# Mutating a minibinder against an HPr domain-containing protein

The binder covers a largely helical surface of an HPr domain-containing protein from unclassified Lachnospiraceae, where a hydrophobic patch is bordered by polar and charged groups. All structures and binding effects described here are computed, and none has been measured.

Target: MKSVNIVLNSIEKANNFVRDMGSIEGNAVISFGRYYINAKSLLGVFSLDLTKPLELESGNWKEEYDVLVHKYMTDCKERK

Starting 78-residue binder: SKEEEKQDVKQVRKVVEEAKEFVEFVRKNGTGVSPEFLKKLLGKPIEFLEMLIEQNKHNPILARFYRRQKEEVEELMQ

The target's patch comprises Ile11, Leu42, Leu43 and Phe46, with Glu12, Asn15, Arg19, Lys40 and Ser41 around it. The binder's first helix supplies the hydrogen bonds and a salt bridge, while its second mainly packs against the patch.

## Round 1: Q7D/E18S/K44V

As far as binding the target goes, Q7D/E18S/K44V is predicted to be detrimental. In the starting binder, Gln7 rests against target Arg19, Glu18 hydrogen-bonds to target Ser41, and Lys44 lies on target Ile11 and Phe46. All three replacements are shorter and may fall short of these partners, but the variant cannot be placed reliably, and no single mutation can be blamed.

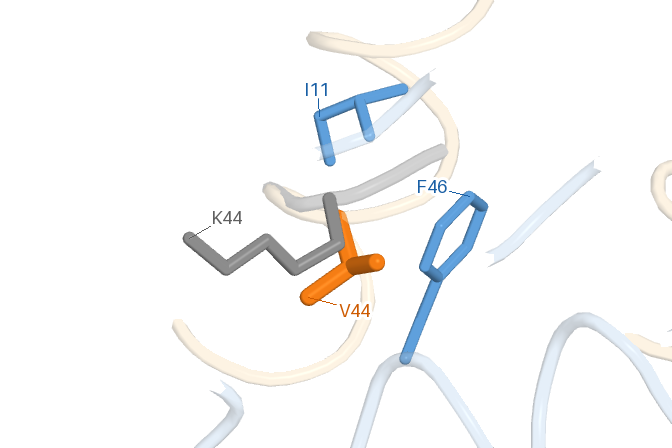
K44V laid onto the earlier pose near target Ile11 and Phe46, with the old side chain gray, the new one orange and target residues blue. Here and below, any dashes link polar atoms that lie close in one sampled model; the text counts only contacts that most of the models share.

## Round 2: Q11L

Q11L appears detrimental to binding in the model. Gln11, on the binder's first helix, hydrogen-bonds to target Asn15. Leucine is similar in size but lacks the amide, a plausible reason why no dependable binding pose emerges.

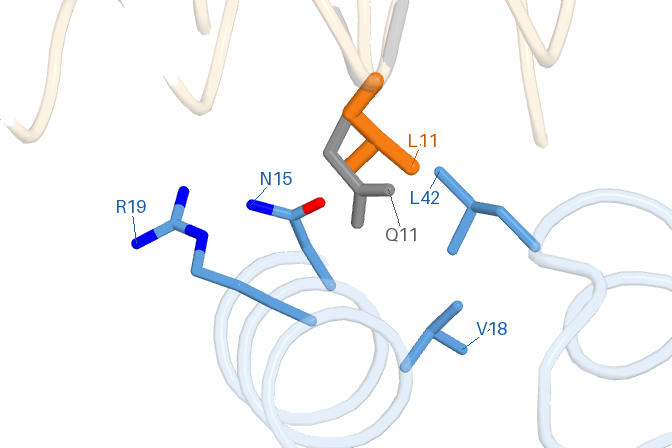
Q11L laid onto the earlier pose, with target Asn15, Val18, Arg19 and Leu42.

## Round 3: L41K

Modeling suggests that, upon L41K, the binder gains affinity for the target. Leu41, on the binder's second helix, packs against target Leu43, whereas the lysine makes no lasting contact. The contacts do not explain the gain. This variant becomes the best design so far.

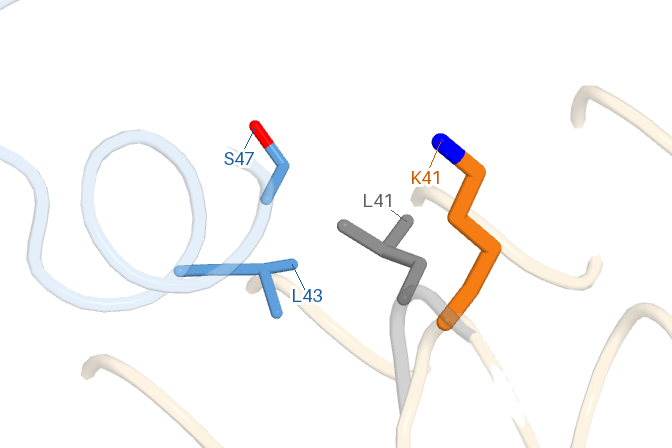
L41K beside target Leu43 and Ser47.

## Round 4: F48N

When it comes to F48N, predicted binding gets much worse. The ring of binder Phe48, on the second helix, sits among target Ile11, Asn15, Leu42 and Phe46. Small, polar asparagine probably leaves this greasy surface poorly covered, and the binder's position becomes uncertain.

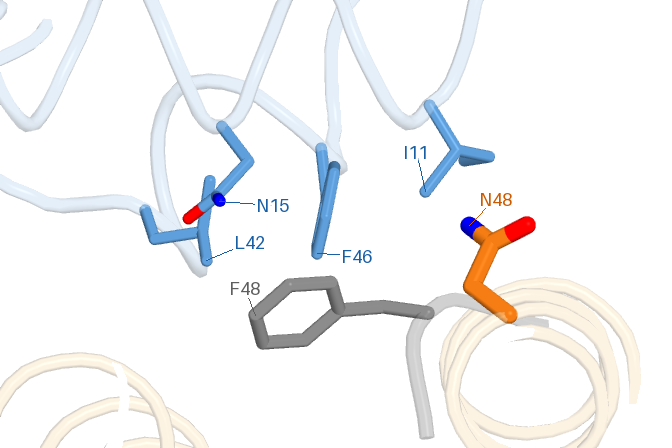
F48N laid onto the earlier pose among target Ile11, Asn15, Leu42 and Phe46.

## Round 5: P45M

Carrying P45M, the modeled complex appears far less stable than with the best design so far. Binder Pro45 presses its compact ring against target Phe46. Methionine is also nonpolar but may be too long for the space, though no reliable pose is available to check this.

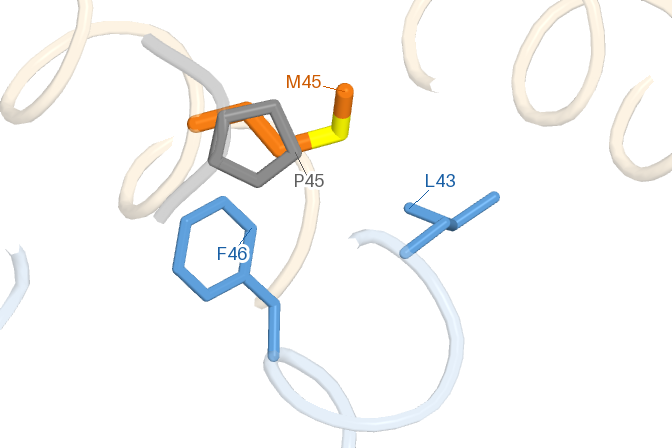
P45M laid onto the earlier pose near target Leu43 and Phe46.

## Round 6: E47A

For binding the target, E47A is predicted to be neutral. Glu47, on the binder's second helix, only grazes target Ile11, and alanine packs against it. Elsewhere, binder Lys44 gains a hydrogen bond to the backbone of target Phe46, while binder Gln11 loses one to the Asn15 backbone and binder Val15 slips off Leu43. These shifts may cancel. The mutation is not kept.

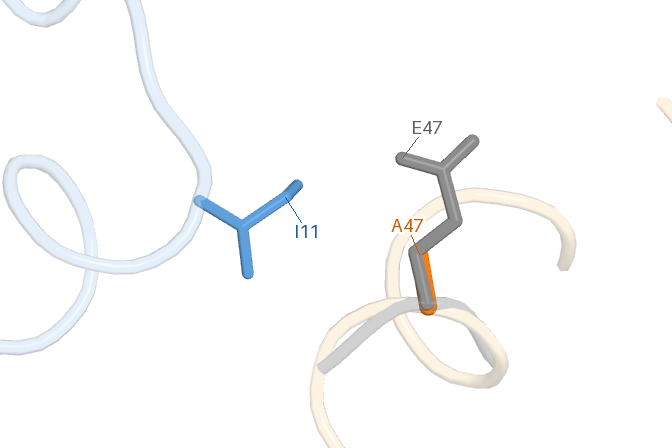
E47A next to target Ile11.

## Round 7: F48E

F48E appears strongly detrimental to predicted binding. It replaces the binder's ring with a carboxylate facing target Ile11, Leu42 and Phe46, and no convincing pose results. As with asparagine, lost nonpolar packing is a likely cause, here compounded by the cost of burying a charge.

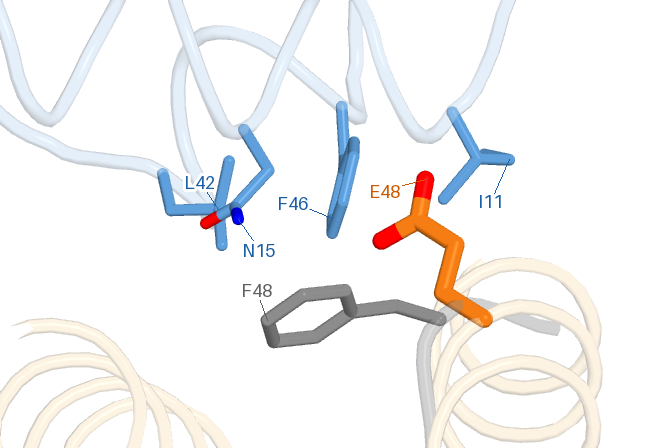
F48E laid onto the earlier pose among target Ile11, Asn15, Leu42 and Phe46.

## Round 8: D8N/Q11L/P45V

Modeling suggests that, upon D8N/Q11L/P45V, the binder loses much of its affinity. Binder Asp8 forms a salt bridge with target Arg19 and, like Gln11, hydrogen-bonds to Asn15, while Pro45 meets target Phe46. Removing both the charge and the glutamine amide could unravel this polar network. However, the pose is uncertain, and the three effects cannot be separated.

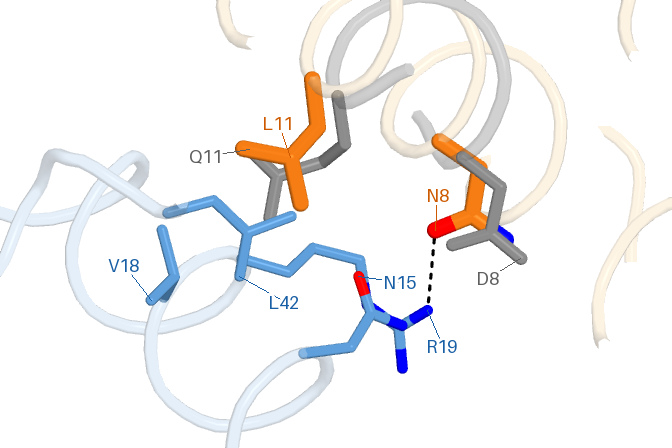
D8N and Q11L with target Asn15, Val18, Arg19 and Leu42.

## Round 9: A19P/F48H/M51A

With A19P/F48H/M51A, computed binding gets much worse. Binder Ala19 just brushes target Leu43, and proline there may distort the first helix. Histidine is smaller and more polar than Phe48, and alanine lacks the reach with which Met51 meets target Glu12. Any of these could account for the lack of a settled pose.

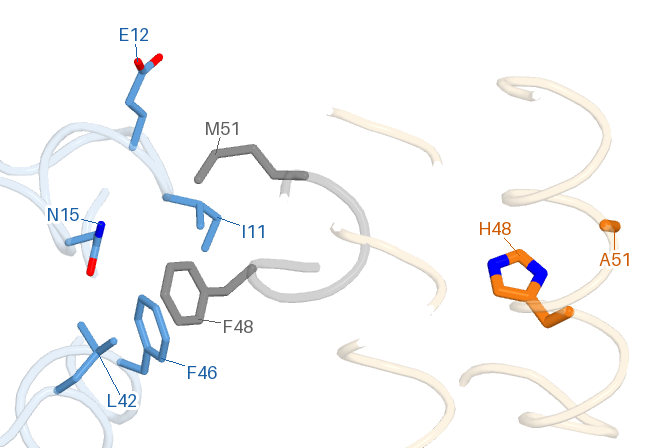
F48H and M51A laid onto the earlier pose, with target Ile11, Glu12, Asn15, Leu42 and Phe46.

## Round 10: E18A

Carrying E18A, the complex is predicted to be far less stable than with the best design so far. Binder Glu18 hydrogen-bonds to target Ser41 and to the backbone of Leu43, and also packs against Leu43. Alanine can make neither bond, and the model finds no firm placement, suggesting that the glutamate is an anchor.

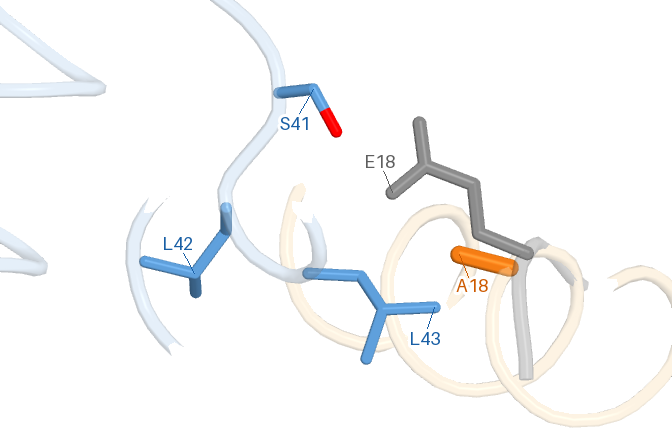
E18A laid onto the earlier pose beside target Ser41, Leu42 and Leu43.

## Round 11: K44G

As far as predicted binding goes, K44G is highly detrimental. Although charged at its tip, binder Lys44 has a long hydrocarbon stem, and it packs against target Ile11, Phe46 and Leu50. Glycine removes the whole side chain and may also loosen the second helix. The variant has no trustworthy pose.

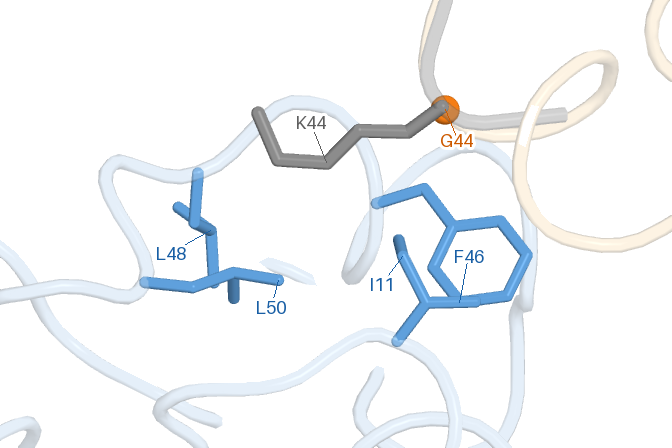
K44G with target Ile11, Phe46, Leu48 and Leu50.

## Round 12: E18M

E18M appears very harmful to binding in the model, leaving the pose unresolved. Methionine has the length to cover target Leu43 but cannot replace the binder glutamate's hydrogen bonds to Ser41 and the Leu43 backbone. Taken with E18A, this suggests that the carboxylate matters more than bulk.

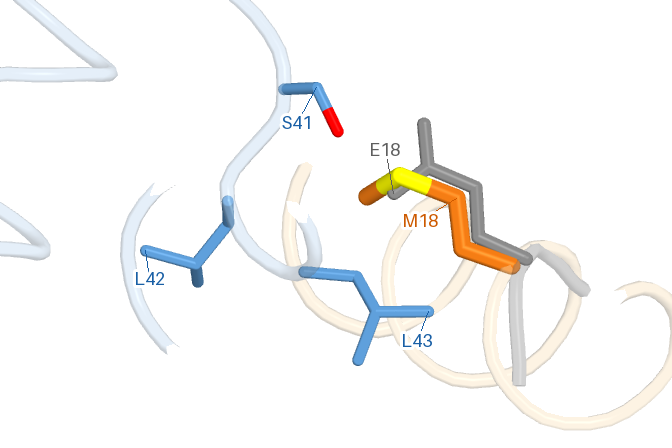
E18M laid onto the earlier pose beside target Ser41, Leu42 and Leu43.

## Round 13: V15T/E21D/P45V

Modeling suggests that, upon V15T/E21D/P45V, the binder gains affinity. Binder Thr15 packs on target Leu43 as the similarly shaped valine did, and Val45 takes over proline's contact with target Phe46, perhaps because it too is compact. Neither glutamate nor aspartate at binder position 21 makes steady contact. Binder Lys41 now also packs on Leu43, but the gain cannot be assigned to one mutation. All three are carried forward.

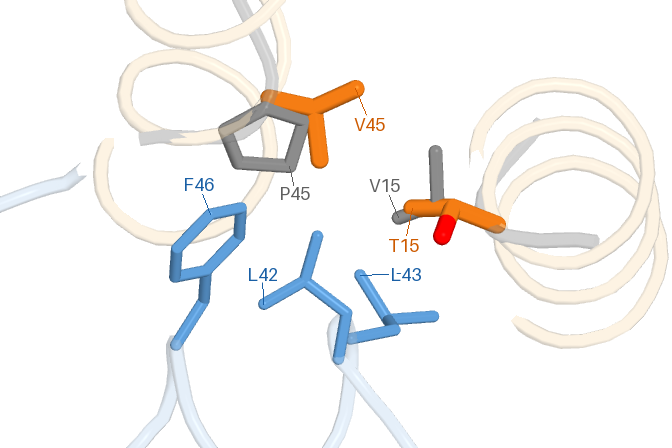
V15T and P45V with target Leu42, Leu43 and Phe46.

## Round 14: K14Y/E18Q/F22V

When it comes to K14Y/E18Q/F22V, expected binding gets much worse, with no credible pose. On the binder's first helix, Lys14 hydrogen-bonds to the backbone of target Lys40, Glu18 bonds to Ser41, and Phe22 lightly touches Leu43. Losing the glutamate's charge is a plausible cause, but the bulky tyrosine or the smaller valine could also be responsible.

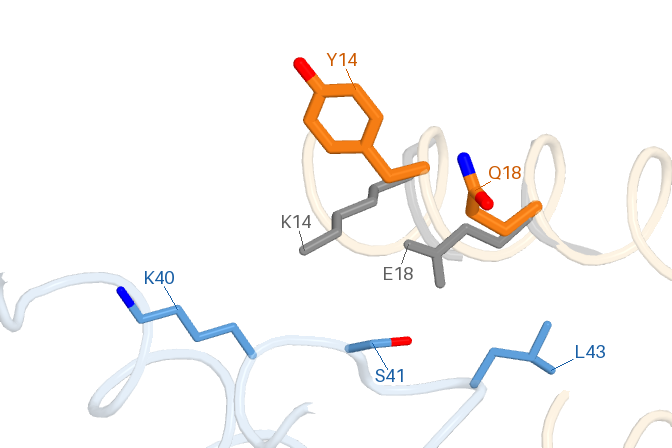
K14Y and E18Q laid onto the earlier pose near target Lys40, Ser41 and Leu43.

## Round 15: K41L

Carrying K41L, the modeled complex appears more stable than with the best design so far. Binder Lys41 packs against target Leu43 and Ser47. Leucine keeps both contacts and adds Phe46, while binder Ala19 settles onto Leu43. This reverses round 3, so the preference here seems to depend on context, perhaps on the nearby Val45. The leucine is kept.

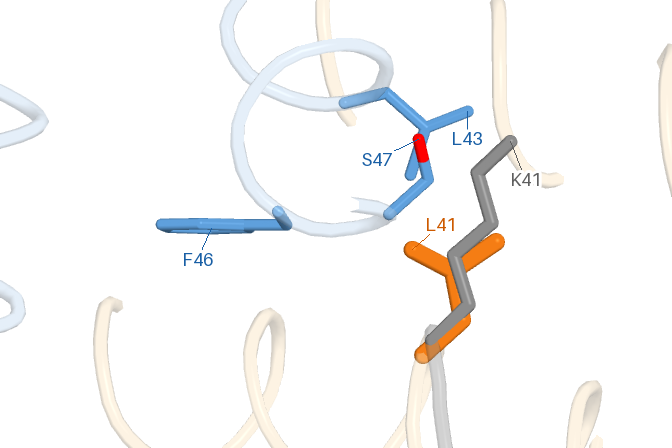
K41L against target Leu43, Phe46 and Ser47.

## Round 16: Q11L

In this background, Q11L is predicted to be detrimental to binding. The binder's leucine packs against target Val18 and Leu42 just as glutamine does, but the hydrogen bond to Asn15 is gone. This supports the reading of round 2, and glutamine stays.

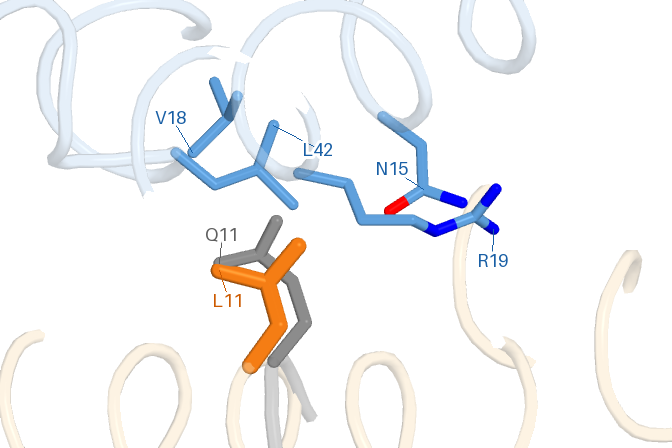
Q11L with target Asn15, Val18, Arg19 and Leu42.

## The resulting design

The best design overall comes from round 15 and differs from the start by V15T/E21D/P45V. It is predicted to bind far better than the starting design, through a confidently modeled interface.

Final binder: SKEEEKQDVKQVRKTVEEAKDFVEFVRKNGTGVSPEFLKKLLGKVIEFLEMLIEQNKHNPILARFYRRQKEEVEELMQ

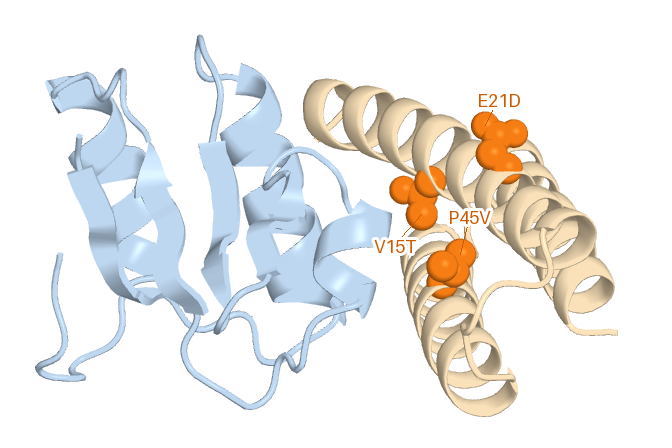
The final complex, with the target pale blue, the binder pale orange and the side chains that differ from the start as orange spheres.

## What this target wants from a binder

The predictions favor close packing on the hydrophobic patch. Binder position 48 is best served by a large nonpolar ring against target Ile11, Leu42 and Phe46. Position 44 suits the long side chain of lysine, and position 45 a compact residue such as valine. With Thr15, Asp21 and Val45 present, leucine is preferred at 41, while position 47 accepts either glutamate or alanine.

Around the patch, the predictions favor specific polar partners: binder Glu18 for target Ser41, and binder Gln11 for target Asn15. Binder Asp8 and Lys14 also keep their bonds to target Arg19 and the Lys40 backbone, although neither was mutated alone. The changes to avoid are nonpolar replacements at 11 and 18, polar or charged ones at 48, glycine at 44 and long methionine at 45.